# Mutating a minibinder against a bacterial nucleotidyltransferase domain-containing protein

Target sequence: MEIHQDLINKVKDVVLKFDPDASIILYGSRARGNYSPESDWDFLILLHRNINDQIKTELRHNLYEIEWETGEVISSIIHKHTEWINPRNKITPFYNEVTNEGISI

Starting binder sequence: MERLLELLKELFFQLMDVVQRLEDRGYVSDSGREFLREIRRLNAEGRTSTNKSEIREFIERIIRAGEKFTARAFGNEELAEILERAKRRLAAA

Backbone model:
Amino acid sequence: MEIHQDLINKVKDVVLKFDPDASIILYGSRARGNYSPESDWDFLILLHRNINDQIKTELRHNLYEIEWETGEVISSIIHKHTEWINPRNKITPFYNEVTNEGISI
Amino acid sequence: MERLLELLKELFFQLMDVVQRLEDRGYVSDSGREFLREIRRLNAEGRTSTNKSEIREFIERIIRAGEKFTARAFGNEELAEILERAKRRLAAA
Repeated sequence: MEIHQDLINKVKDVVLKFDPDASIILYGSRARGNYSPESDWDFLILLHRNINDQIKTELRHNLYEIEWETGEVISSIIHKHTEWINPRNKITPFYNEVTNEGISI
Repeated sequence: MERLLELLKELFFQLMDVVQRLEDRGYVSDSGREFLREIRRLNAEGRTSTNKSEIREFIERIIRAGEKFTARAFGNEELAEILERAKRRLAAA
């Protein structure tokens, strides 16, 4: 079994338990395929529920458990889906990176 | 050995919580993002160590990095308290 798929499955399990409608997008060097073993795993997590600091902390704590278990570095950006699709984001370098290179998991 | 690994894990979670909240609120500079990457990498290296001296060194490096970042964050009280507790626990271990 590919170890990268195991990590991806763990992240999906954590996030979808939080919000079954969530979108999870891998971006950065892991999505481009131009990475080293030390490269971060970069995820954009789009929730359809309302979010606040407590919810983000709780979700991130579950992701930290995956980091502890695997030794991988997991970086997460958590937004509400409706905020992400706001047209003002389309001009940002980050939006373009995710749109052009991101992989929906 | 187990106490040091527990301290490492707890310190990691506590620091990540505070700095990620600052980042979410837009209070993060390039140094804050660099600090997040540093504590993640130091934690990943320390969690598999079988040597008490190595684990202690990783915890000390995280504390030093945190003190440097705290100074740039205008003495954030929550970070300072986390780091002071970690120092006391490390000395007692």

The target is a bacterial nucleotidyltransferase domain-containing protein. Its site centres on a helix bearing the aromatic rings of His61, Tyr64 and Trp68 among charged side chains, beside a strand running from Val73 to Ser76. The 93-residue binder lays helix 1 along the target helix, while helix 2 meets that helix's end and the strand.

All structures here are computed, and each change in binding is a prediction model's judgement of the interface, not a measurement. Each round mutates the working design, the best so far, and is compared with it.

## Round 1: R37L

R37L, in helix 2, leaves predicted affinity about the same. The binder's Arg37 forms a salt bridge with Asp40 in a target loop, whereas leucine only grazes Asp40 and the target's Val73. The bridge appears dispensable, but the mutation is not kept.

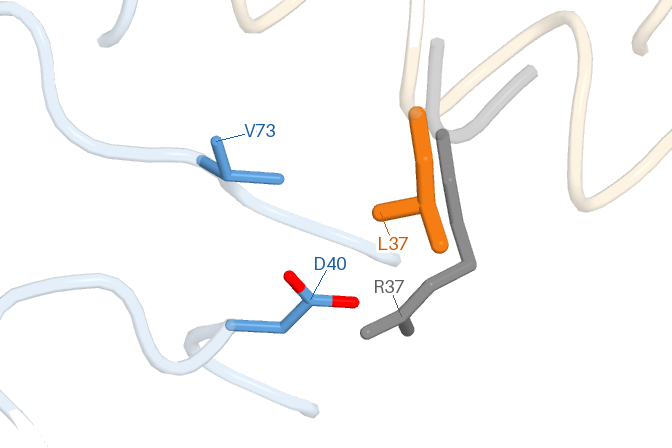
R37L near target Asp40 and Val73, with the old side chain gray, the new one orange and target residues blue. Only one of the repeated predictions is pictured each time, with dashes for its possible hydrogen bonds; some don't hold up in repeat predictions, and the text doesn't count them.

## Round 2: D17P and R47Y

With D17P in helix 1 and R47Y in helix 2, predicted affinity falls sharply. Originally, Asp17 hydrogen-bonds to target His61, and Arg47 to the target backbone from Trp68 to Thr70. The variant cannot be placed reliably and is dropped. Proline may disrupt helix 1, although either mutation could be responsible.

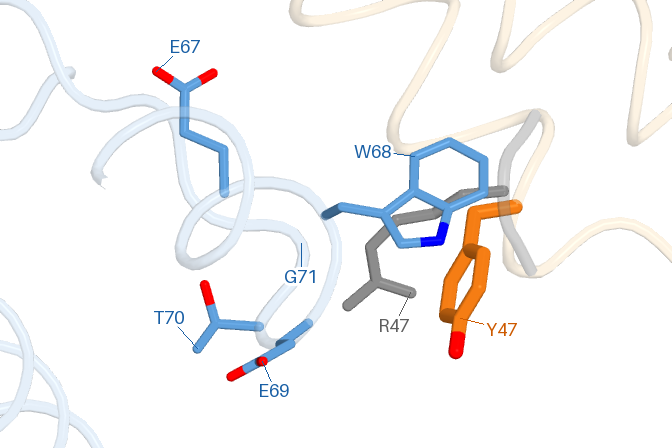
R47Y beside target residues Glu67 to Gly71.

## Round 3: D24Q and R25Q

Predicted affinity falls when helix 1 takes D24Q and R25Q, so neither stays. Asp24 and Arg25 form salt bridges with target Arg60 and Asp53, respectively, which neutral glutamines cannot reproduce. Lost charge pairing is a plausible cause, though the variant's modelled position is too uncertain to show its contacts.

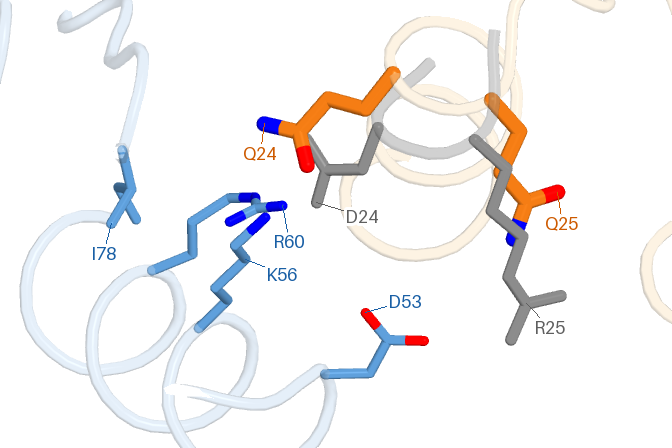
D24Q and R25Q with target Asp53, Lys56 and Arg60.

## Round 4: R37V

R37V makes no appreciable difference to predicted affinity and is set aside. Valine gives up the bridge to target Asp40 and finds no lasting partner. Elsewhere, Gln20 gains a hydrogen bond to target Arg60, while packing on target Gly71 is lost. Again, the bridge seems to matter little.

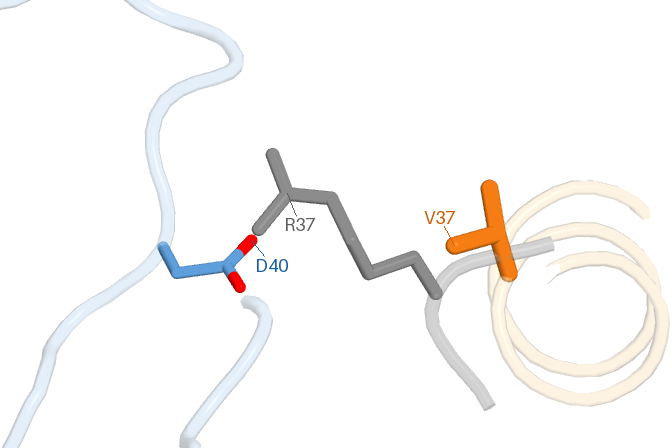
R37V near target Asp40.

## Round 5: F12Y

Predicted affinity holds level with F12Y in helix 1. Phe12 only brushes target Tyr64 and Glu67, while tyrosine hydrogen-bonds to Glu67. Other contacts shift, with the binder's Asp17 trading its hydrogen bond to target His61 for one to Thr57. Gains and losses may cancel, and Phe12 remains.

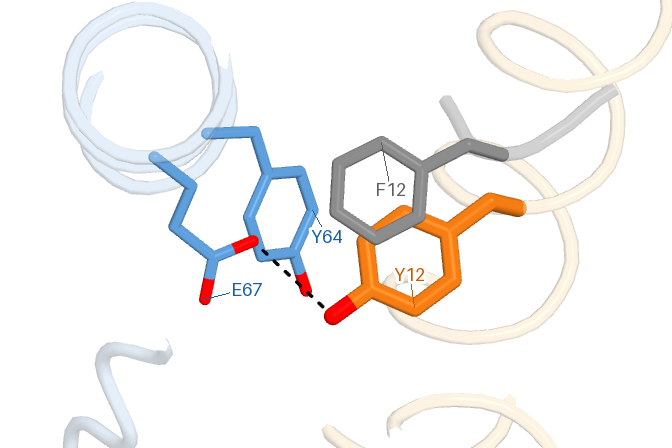
F12Y with target Tyr64 and Glu67.

## Round 6: R47N

R47N leaves predicted affinity essentially unchanged and is not adopted. The shorter asparagine keeps the packing and backbone hydrogen bond at target Trp68 but loses arginine's reach to Glu69, Thr70 and Gly71. In this design, those further contacts appear optional.

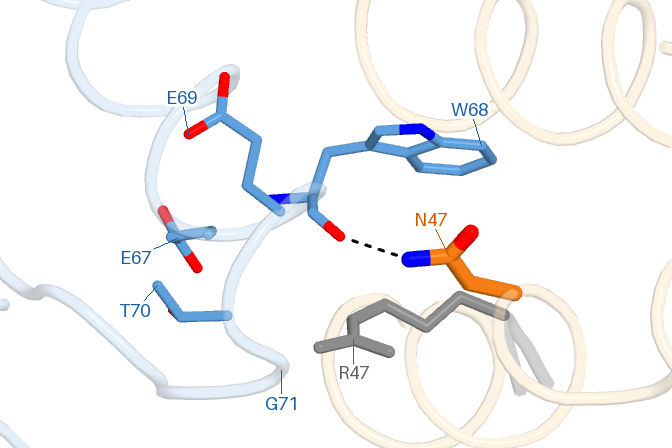
R47N beside target residues Glu67 to Gly71.

## Round 7: N43M

Predicted affinity rises with N43M in helix 2. Asparagine rests against target Trp68, and methionine lies against both Trp68 and Glu67. Its longer, nonpolar chain probably covers the indole ring and the glutamate's carbon stem better. Although Ala44 and Arg47 lose some contact with the target, Met43 joins the working design.

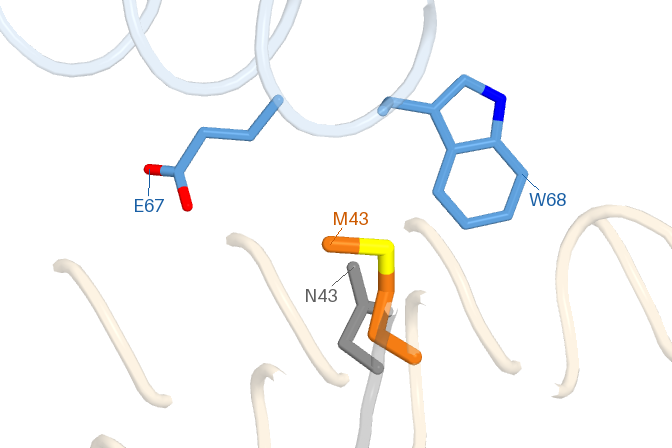
N43M with target Glu67 and Trp68.

## Round 8: F13Y and M16W

F13Y and M16W enlarge neighbouring side chains on helix 1, and predicted affinity falls. Tyr13 gains a hydrogen bond to the backbone of target Thr57 but loses packing on Glu65. Trp16 leans on target Arg60, abandoning methionine's contacts with Tyr64. The added bulk may spoil the fit around that ring, but neither mutation can be blamed alone. Both are discarded.

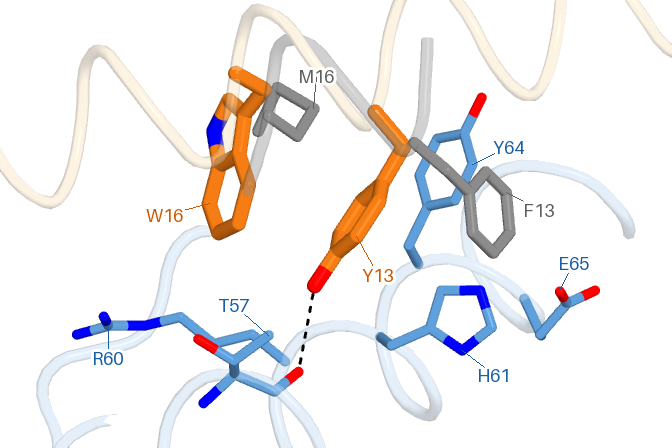
F13Y and M16W with target Thr57, Arg60, His61, Tyr64 and Glu65.

## Round 9: R47Q

With R47Q, predicted affinity falls, so Arg47 stays. Glutamine holds on to target Trp68 but loses Glu69, Thr70 and Gly71. Asparagine did the same without penalty, so these contacts do not explain the difference. The background has also changed, since it now includes Met43.

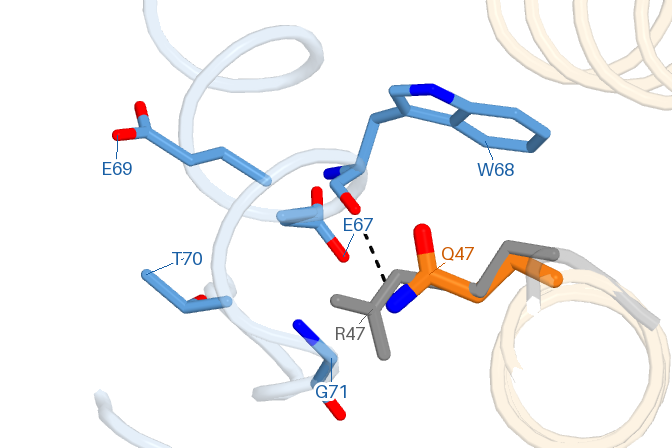
R47Q beside target residues Glu67 to Gly71.

## Round 10: R40Q

R40Q, in helix 2, brings a rise in predicted affinity and is carried forward. Glutamine replaces the salt bridge to target Glu67 with a hydrogen bond, while preserving the packing on Val73 and the bond to the Ile74 backbone. The binder's Arg37 and Arg41 also pick up salt bridges to target Asp40. The compact amide may let this helix settle more favourably.

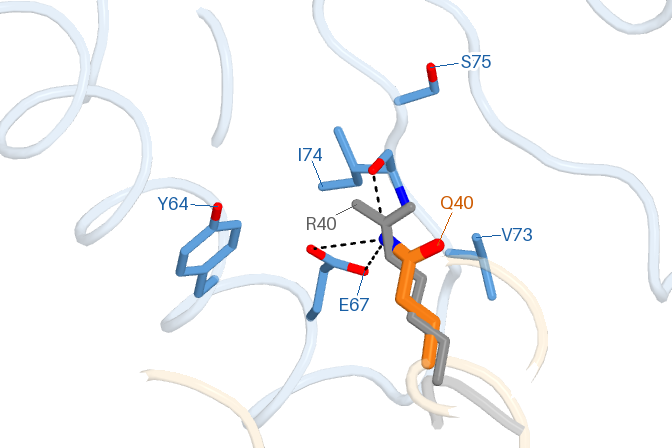
R40Q with target Glu67, Val73 and Ile74.

## Round 11: L79V

Predicted affinity scarcely moves with L79V. The position lies in helix 4, where neither leucine nor valine has sustained contact with the target. The working design keeps leucine.

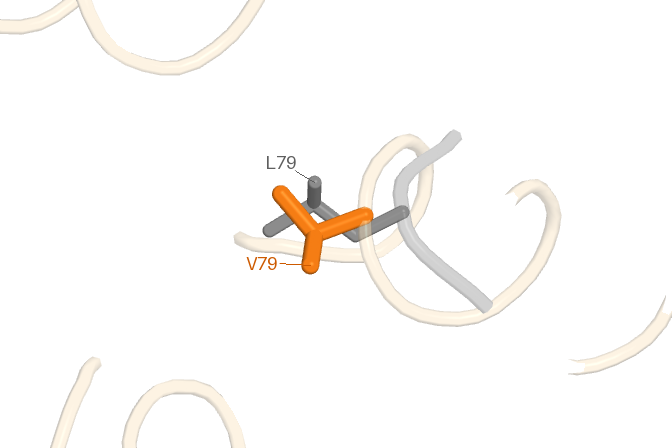
L79V, with no target residue close enough to draw.

## Round 12: Q20Y

When helix 1 takes Q20Y, predicted affinity rises. Glutamine lies against target Arg60; tyrosine does too, while also meeting Tyr64 and hydrogen-bonding to the Ser76 backbone. A ring tipped with a hydroxyl seems well suited to spanning the target's helix and strand. New hydrogen bonds also link Asp17 to target Tyr64 and Arg33 to target Ser75. Tyr20 is retained.

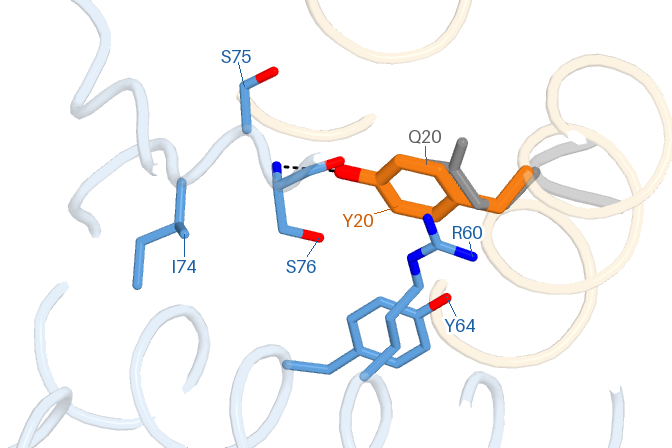
Q20Y with target Arg60, Tyr64 and Ser76.

## Round 13: E6A

E6A, early in helix 1, has little effect on predicted affinity and is not kept. Neither side chain engages the target consistently. The binder's Arg41 loses a hydrogen bond to the backbone of target Glu38, at no evident cost.

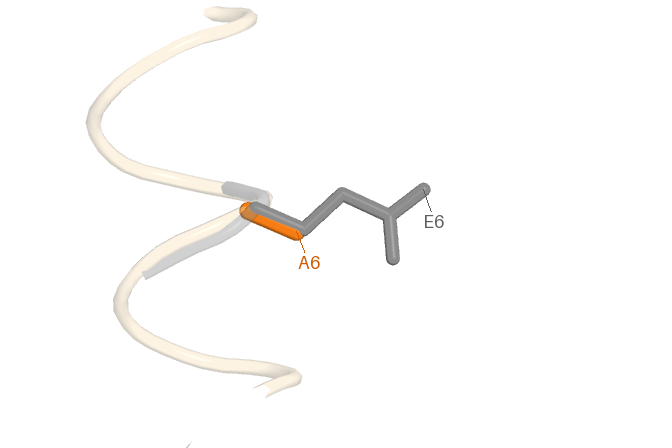
E6A, with no target residue near enough to show.

## Round 14: Q40L

Predicted affinity falls steeply with Q40L. Leucine packs against target Glu67 and Val73 but cannot make glutamine's hydrogen bonds to Glu67 and the Ile74 backbone. Arginine also satisfied both partners, which suggests that this spot needs a hydrogen-bonding side chain. Gln40 stays.

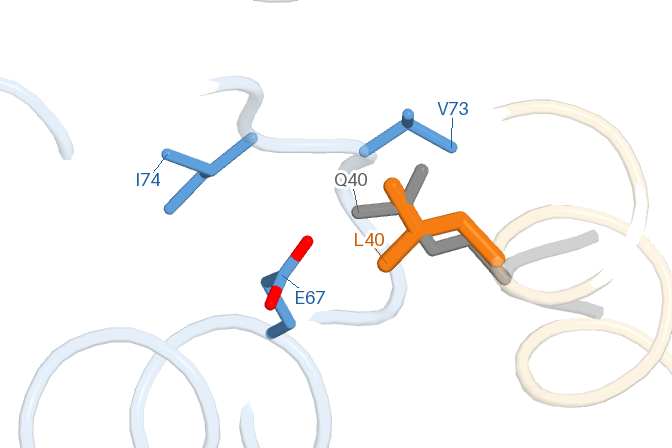
Q40L with target Glu67, Val73 and Ile74.

## Round 15: L5R and L36K

L5R in helix 1 comes with L36K in helix 2, and predicted affinity rises. Position 5 only skims target Trp68, before and after. Leu36 has no regular partner, but lysine hydrogen-bonds to target Ser75, taking over from the binder's Arg33. That bond may help, though the mutations are not tested separately. Both enter the working design.

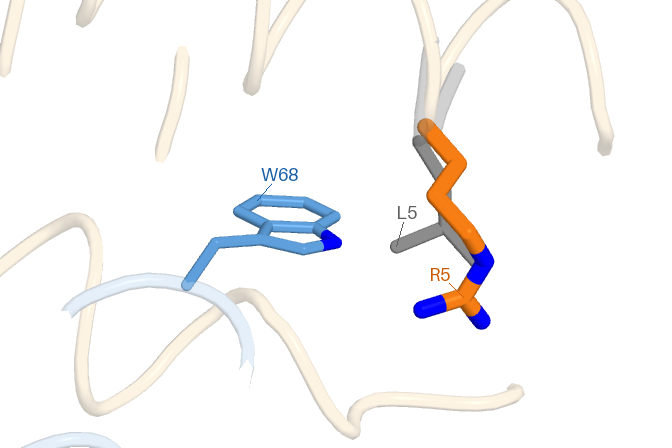
L5R near target Trp68.

## Round 16: F12Q and R37K

Together, F12Q and R37K make predicted affinity fall, and both are rejected. Phe12 by now packs against target Tyr64; glutamine substitutes a hydrogen bond, and the binder's Met16 loses its packing on the same ring. Lys37 gives up a glancing contact with target Asp40. Since position 37 tolerated earlier mutations, disturbed packing around Tyr64 is a plausible but unproven cause.

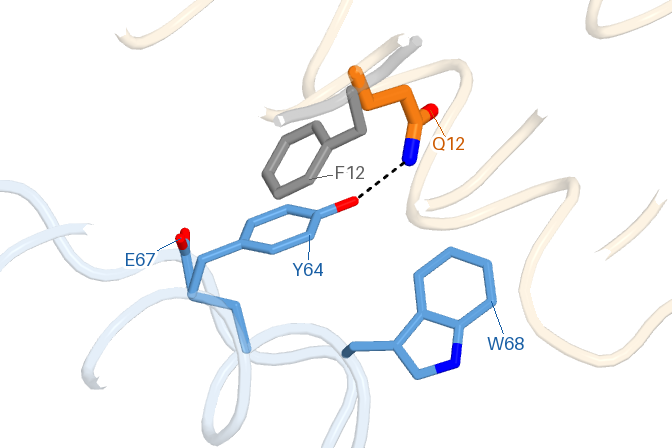
F12Q with target Tyr64, Glu67 and Trp68.

## The resulting design

The best design emerges from round 15 and carries L5R, Q20Y, L36K, R40Q and N43M. Its predicted affinity is far above that of the start, and its interface is modelled with confidence.

Final binder sequence: MERLRELLKELFFQLMDVVYRLEDRGYVSDSGREFKREIQRLMAEGRTSTNKSEIREFIERIIRAGEKFTARAFGNEELAEILERAKRRLAAA

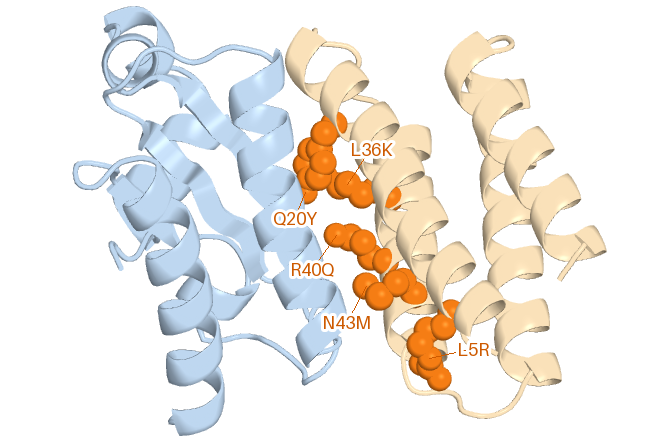
The final complex, with the target pale blue, the binder pale orange and side chains that differ from the start as orange spheres.

## What this target wants

The predictions favour nonpolar cover for the target's aromatic rings. Binder residues Phe12, Phe13, Met16 and Tyr20 surround Tyr64, while Leu8, Lys9, Met43 and Arg47 lie against Trp68. Along the target strand they favour hydrogen bonds, from Gln40 to the Ile74 backbone, from Tyr20 to the Ser76 backbone and possibly from Lys36 to Ser75. Complementary charges complete the modelled interface, with binder Lys9, Asp24 and Arg25 facing target Glu65, Arg60 and Asp53, respectively.

Binder positions 6, 37 and 79 tolerate the single mutations tried. The predictions disfavour leucine at 40 and glutamine at 47. Judged only as pairs, they also argue against enlarging 13 and 16, neutralising 24 and 25, combining Gln12 with Lys37 and, especially, combining Pro17 with Tyr47.